The binder, a nanobody, covers a largely helical surface of the IMS import disulfide relay-system CHCH-CHCH-like Cx9C domain-containing protein from Smittium culicis. All structures and binding outcomes here are computed, with none measured experimentally.

Target sequence: MESILDEVSLNCANQIQDFYQCVETNQTDWKLKCSDLETALSKCSEKYSKKLLLARSKCQTFVNNYETCIKSNQSEPQVCINQLKDLYNCTNDALESDSKKQ

Starting nanobody: QVQLVESGGGSVQAGGSLRLSCAASGNVDYIIIMGWFRQGPGKEREGVASIIARPGNTYYTDSVKGRFTISQDNAKNTIYLQMNSLKPEDTAMYFCAGLELTWPDGGTFKVKLYWGRGTQVTVSS

Predicted complex (target, then binder):
């Protein structure tokens, strides 16, 4: 769950920034005024959330290892760097495989 | 739900410094970006600075670039705005603002907006 948010944040940062500025400036009518930005963010986040969920289903053991480590070491998350590296490697391999089939 | 509480506002002479804080409480796991907006006398609200919690991407409006620095302490769910070299035109009510995004079905996302009550910053000549 947290890593889904992280992947969207990493890959859709510009869309998040543009949407954020628009909706917080136009709080009462943002649905109308920010619709193009909402669509751009929705498409970017859908792309990464669906592909990430598929990749994570292949990498569930590494997801569990990382999340367990973080929960046990919230004050020192750097001790989980090896678990994070293993998770990113598995996820990247799964995403790369999907990209090649396109 | 999420509550945002600003602090650190006040009065200062031109050229001075202030540091604003915004503490987020409640169910903050899905807050993807937080930042500062300001509204000066007779002006429309404008974005000042924002930060995406991970990986930490920042944005600044041009008029504050080089003078203001946004930062975060994720263990405390708090963002800060260090305001240096303050000018009278920086006088405004400063609001902390946050955006929550969730993707329950992977297609359409759900949006929630959060505002603090604001903290006044006054810069005199």

Numbering is sequential along each chain and follows no antibody scheme. All changes are in the binder, and each round is compared with the working design, the best so far.

## Round 1: S50V/P55N

In CDR2, S50 hydrogen-bonds to target Q17 and rests against Y20, while P55 grazes target L10. S50V/P55N likely makes the binder much looser and is dropped. No reliable pose emerges. Valine cannot supply serine's side-chain hydrogen bond, a possible cause, though either change could be responsible.

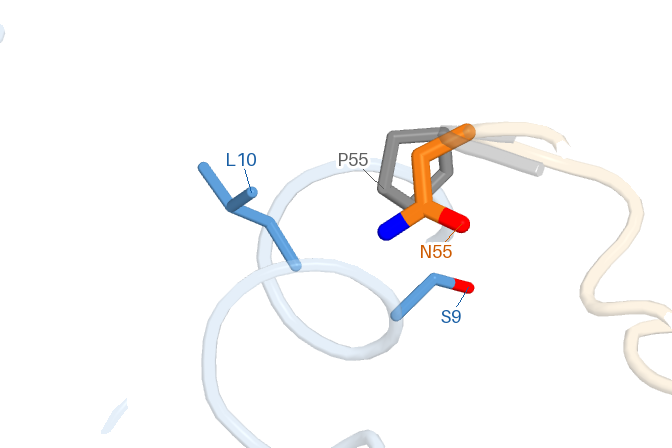
P55N, overlaid on the earlier pose near target S9 and L10, with the old side chain gray, the new one orange and target residues blue. Throughout, dashed lines are the polar contacts of just the one model drawn; the discussion ignores those that don't recur across predictions.

## Round 2: P55T/V111F

P55 lies at the edge of target L10, and V111 in CDR3 contacts target F19 and W30. The P55T/V111F variant is probably the stronger binder and becomes the working design. T55 meets target S9, while F111 keeps F19 and trades W30 for E38, L41 and S42. The larger ring may fill the space between helices better, but its contribution cannot be separated from threonine's.

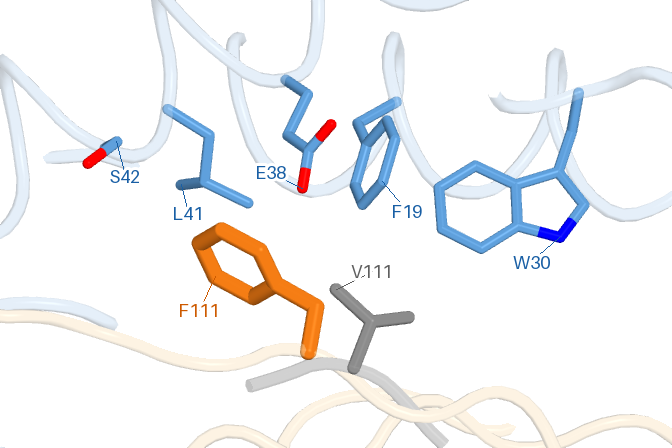
V111F with target F19, W30, E38, L41 and S42.

## Round 3: G35R/L101A

G35 in CDR1 hydrogen-bonds through its backbone to target Y20, and L101 in CDR3 touches target V8. The G35R/L101A variant is predicted to bind worse and is set aside. Its placement on the target is uncertain. Arginine may crowd Y20, and alanine may be too short to reach V8.

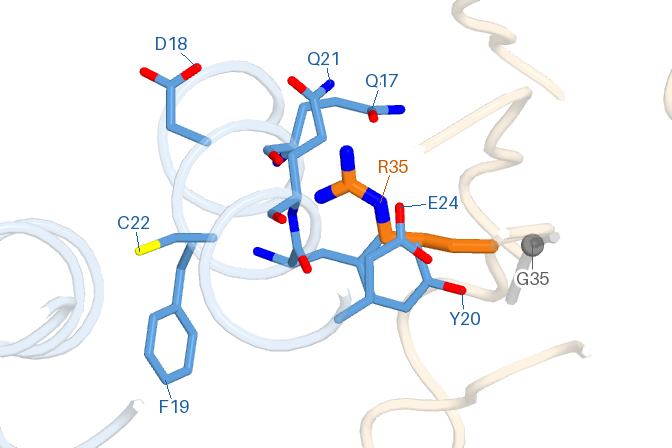
G35R, overlaid on the earlier pose beside target Q17 through C22 and E24.

## Round 4: Y59T

Y59 in CDR2 lies against target Q21. Y59T likely loosens binding greatly and is not kept. The prediction yields no dependable complex. Threonine retains a hydroxyl but lacks the ring's reach and flat surface, which suggests that covering Q21 matters.

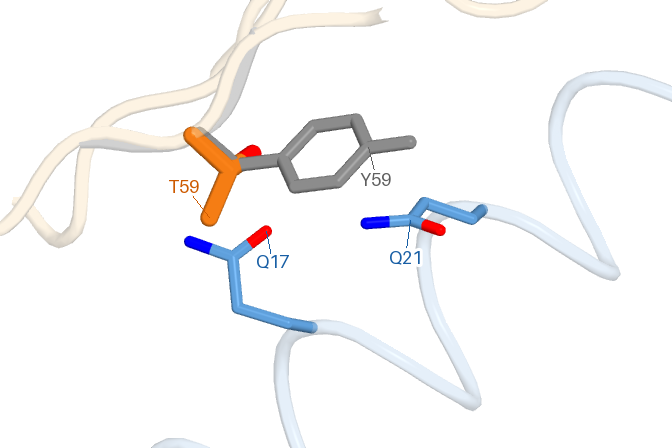
Y59T, overlaid on the earlier pose near target Q17 and Q21.

## Round 5: D29E/F111Y

D29 in CDR1 brushes target L5, while F111 sits among target F19, E38, L41 and S42. Against the working design, D29E/F111Y is probably the weaker binder and is discarded. The pose shifts, leaving E29 without a stable contact and Y111 against target E46, L52 and T91. These contacts do not show which change drives the move.

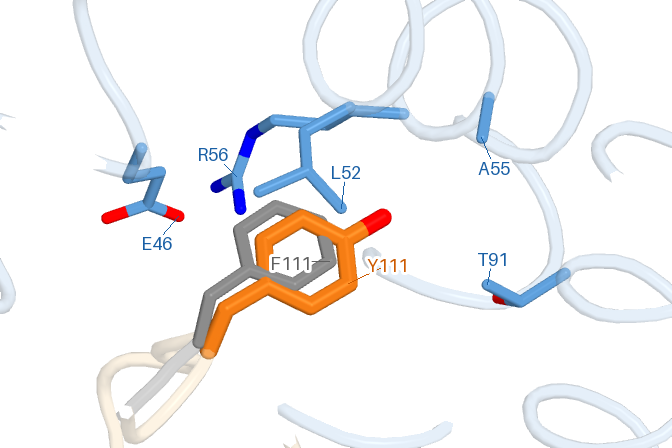
F111Y, with the old binder overlaid on the new pose near target E46, L52, A55, R56 and T91.

## Round 6: N57Y/W103I

N57 in CDR2 lightly touches target A13 and Q17, and W103 in CDR3 covers target M1, I4 and L5. Predicted binding is far worse with N57Y/W103I, so the working design stands. No pose is well supported. Tyrosine may be too bulky at 57, or isoleucine may cover the target's hydrophobic N-terminus less well than a ring.

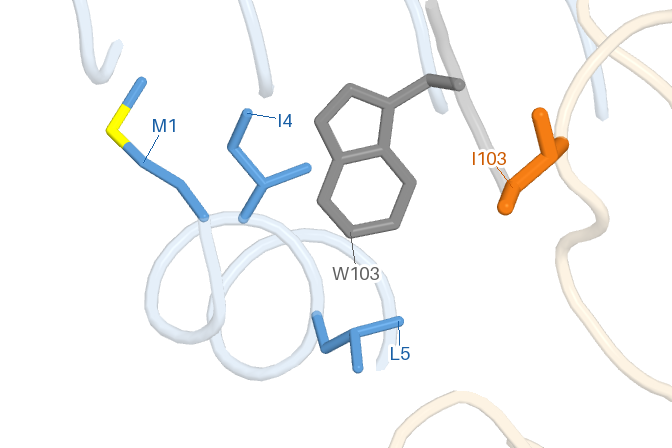
W103I, overlaid on the earlier pose near target M1, I4 and L5.

## Round 7: G35A

G35A adds only a methyl group where the binder's backbone hydrogen-bonds to target Y20. It likely makes the binder much looser and is dropped. Again the complex cannot be placed reliably. Because this change stands alone, it suggests that the close approach to Y20 leaves no room for a side chain.

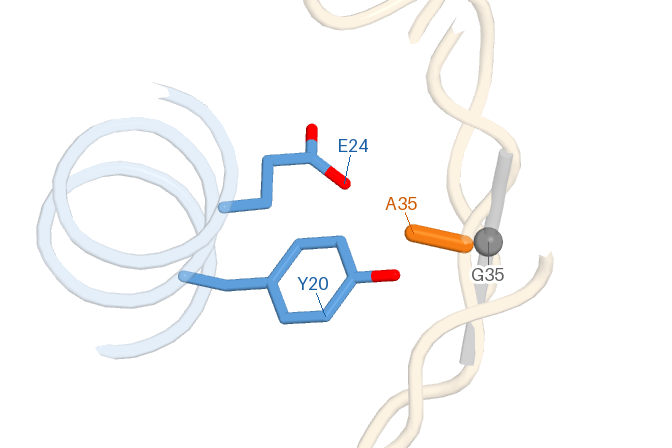
G35A, overlaid on the earlier pose near target Y20 and E24.

## Round 8: L113P

L113, late in CDR3, contacts target V23. The L113P variant is probably the stronger binder and is carried forward. P113 touches both V23 and W30 of the target. Binder framework residues F37 and R45 gain target T25, although binder L101 loses V8 and F111 loses E38. Proline's compact, nonpolar ring may suit this patch while stiffening the base of the loop.

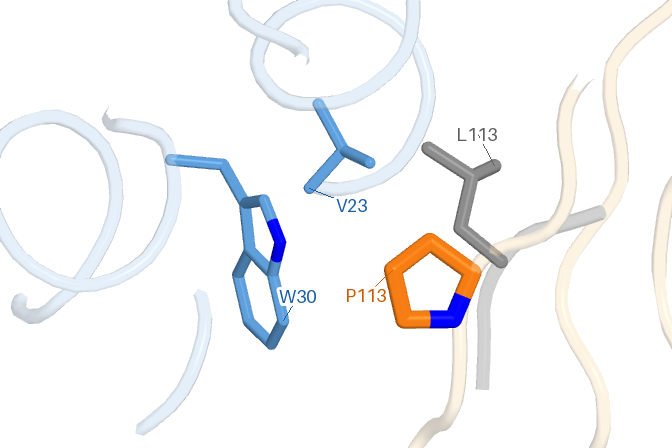
L113P with target V23 and W30.

## Round 9: G35Y/T108I

G35 makes its backbone bond to target Y20, and T108 in CDR3 skims target E46. The G35Y/T108I variant is expected to bind far worse and is discarded. It has no trustworthy pose. Crowding at 35 would fit the arginine and alanine results, while the effect of I108 remains unknown.

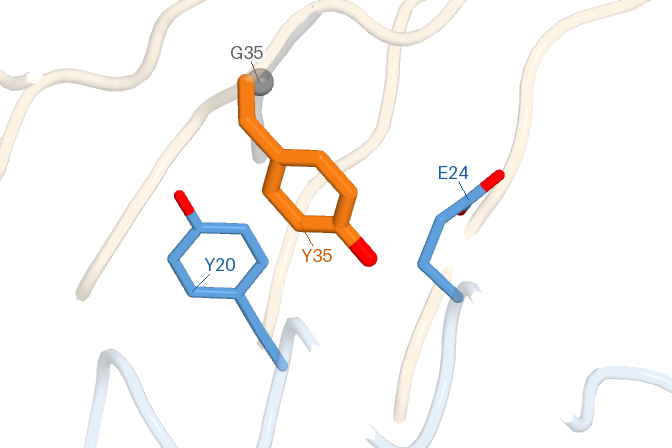
G35Y near target Y20 and E24.

## Round 10: W103F/G107V

In the current working design, W103 has no persistent target contact, and G107, also in CDR3, only grazes target E46. W103F/G107V likely makes the binder tighter, and both changes are kept. F103 settles against target M1, I4 and L52, and V107 against target R56. The smaller ring may fit the hydrophobic patch better, and valine adds packing surface that glycine lacks. Neither change can be credited alone.

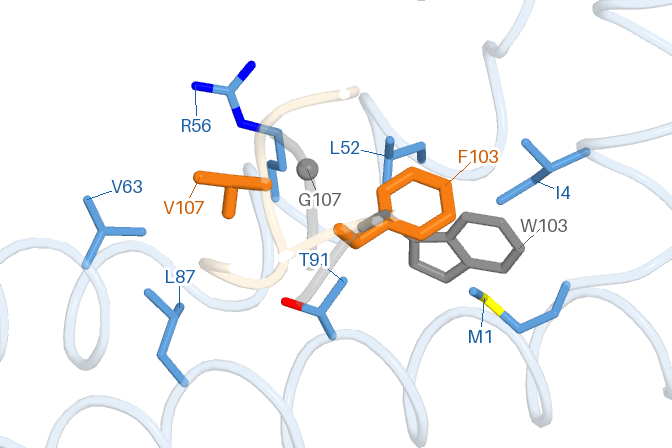
W103F/G107V, with the old binder overlaid on the new pose near target M1, I4, L52, R56, V63, L87 and T91.

## Round 11: G98Y

G98 in CDR3 makes marginal contact with target Y20. The G98Y variant is probably the weaker binder and is set aside. Y98 scarcely touches Y20 either. Binder I52 gains target S9, but binder R45 loses T25, T55 loses L10, and W115 loses its hydrogen bond to the target's E24 backbone. The added bulk seems to disturb the fit without adding useful contact.

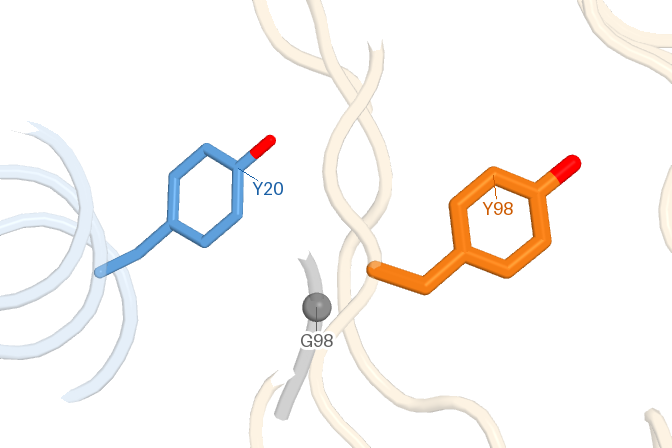
G98Y beside target Y20.

## Round 12: I32F/I33Y

In CDR1, I32 contacts target V8 and I16, and I33 contacts target I16, Q17 and Y20. Predicted binding is far worse with I32F/I33Y, which is dropped. F32 retains only I16. Y33 keeps I16 and Y20 and hydrogen-bonds to Q17, but binder A97 loses its backbone bond to target Y20. Together, the two rings may hold the binder off this helix, outweighing the new bond.

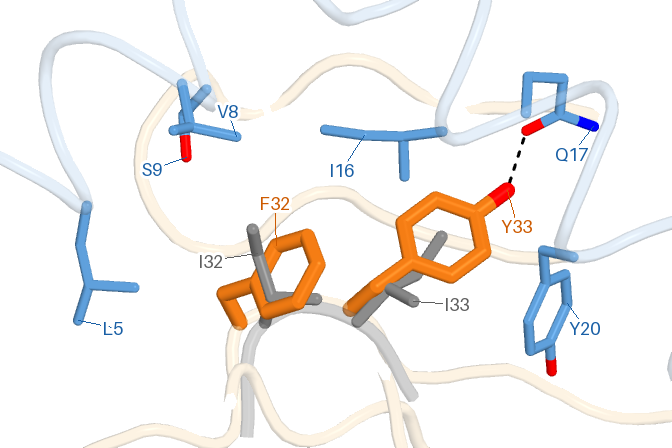
I32F/I33Y with target L5, V8, S9, I16, Q17 and Y20.

## Round 13: F109W

F109 in CDR3 sits among target I4, S45, E46, S49 and L52, and its backbone hydrogen-bonds to target S42. F109W likely makes the binder looser and is not kept. W109 retains only S45 and E46, losing the hydrophobic partners and the backbone bond. The larger ring is probably unable to seat as phenylalanine does.

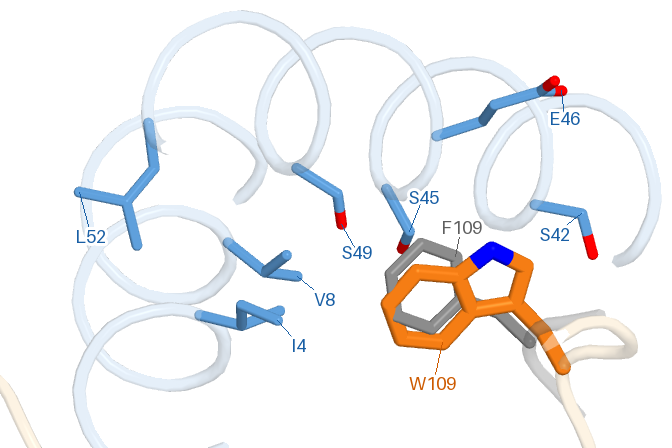
F109W with target I4, V8, S42, S45, E46, S49 and L52.

## Round 14: I52R/F109V

I52 in CDR2 rests on target A13 and I16, while F109 spans the site between target I4 and L52. The I52R/F109V variant is probably the weaker binder and is discarded. R52 keeps A13 and hydrogen-bonds to the target's S9 backbone but loses I16. V109 touches only target S45. Both changes sacrifice hydrophobic contact, so either may contribute.

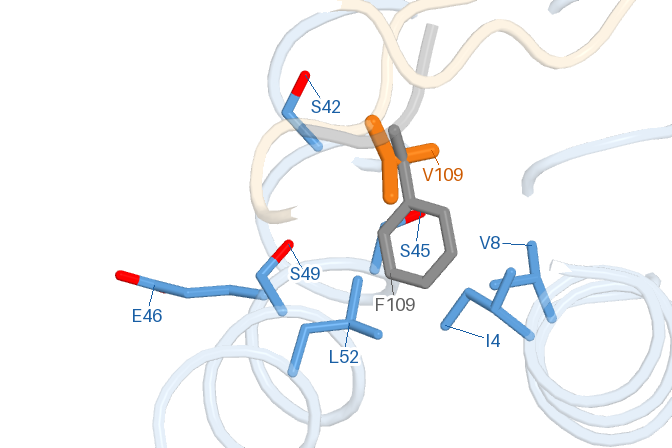
F109V with target I4, V8, S42, S45, E46, S49 and L52.

## Round 15: P104V/F111Y

P104 in CDR3 has no lasting target contact, and F111 lies against target F19 and L41. The P104V/F111Y variant is predicted to bind about as well as the working design, which is retained. V104 also lacks a steady partner. Y111 keeps F19 and L41, adds E38, and hydrogen-bonds to the side chain and backbone of target S42. Contacts elsewhere are both gained and lost. The new bonds may merely repay the cost of removing water from the hydroxyl, and neither pairing of F111Y shows a benefit.

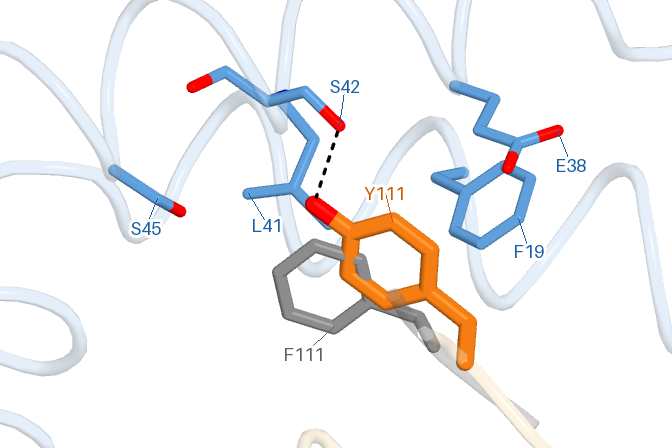
F111Y with target F19, E38, L41, S42 and S45.

## Round 16: R54I/V107L

R54 in CDR2 forms a salt bridge with target D6, hydrogen-bonds to the E2 backbone, and touches L5 and S9. V107 contacts target R56. R54I/V107L likely makes the binder looser and is dropped. I54 touches D6 and S9 without the polar bonds, while L107 reaches target L87 and bonds through its backbone to R56. Losing the charge pair is a plausible cause, though it is not isolated.

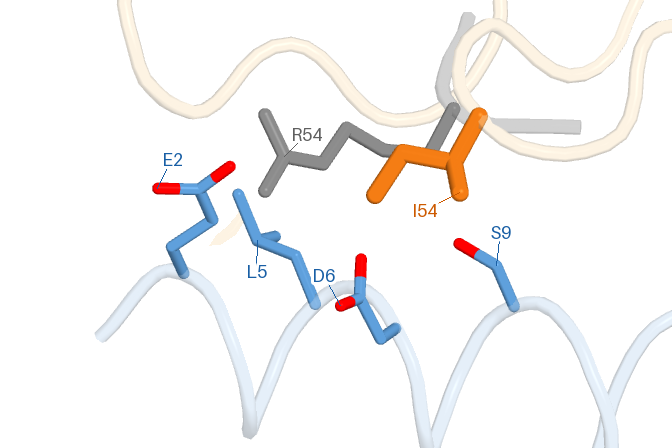
R54I with target E2, L5, D6 and S9.

## What the predictions favor

The best design comes from round 10 and carries P55T/W103F/G107V/V111F/L113P. It is predicted to bind far better than the starting nanobody, with moderate confidence in the modelled interface.

Final sequence: QVQLVESGGGSVQAGGSLRLSCAASGNVDYIIIMGWFRQGPGKEREGVASIIARTGNTYYTDSVKGRFTISQDNAKNTIYLQMNSLKPEDTAMYFCAGLELTFPDGVTFKFKPYWGRGTQVTVSS

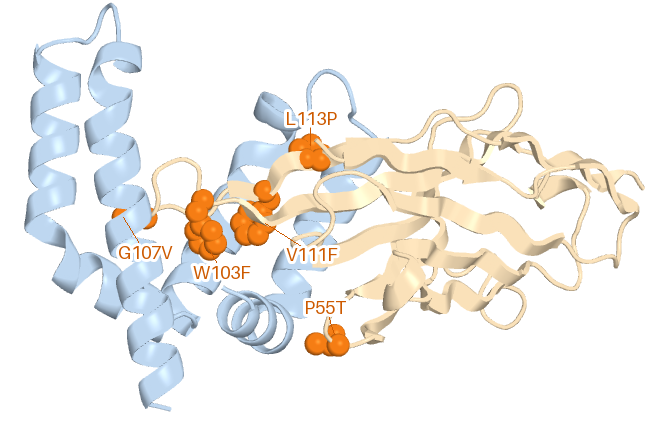
The final complex, with the target pale blue, the binder pale orange and side chains that differ from the start shown as orange spheres.

Along the target's I16 to Q21 stretch, the predictions favor a close fit. Binder G35 and A97 make backbone bonds to Y20, isoleucines 32, 33 and 52 cover I16, S50 bonds to Q17, and Y59 covers Q21. Nearer the target's N-terminus, binder R54 supplies a positive charge for D6, and T55 meets S9 and L10.

In CDR3, they favor hydrophobic side chains of matching size. Binder F103 and F109 engage target I4 and L52, F111 engages F19 and L41, V107 engages R56, and P113 engages V23 and W30. Support is most direct for G35, Y59, F109 and P113, each tested by a single change.

The predictions argue against any side chain at binder position 35, a bulky ring at 98, paired aromatics at 32 and 33, shortening Y59, and moving away from phenylalanine's size at 109. New hydrogen bonds appear to be a poor trade when they cost existing packing.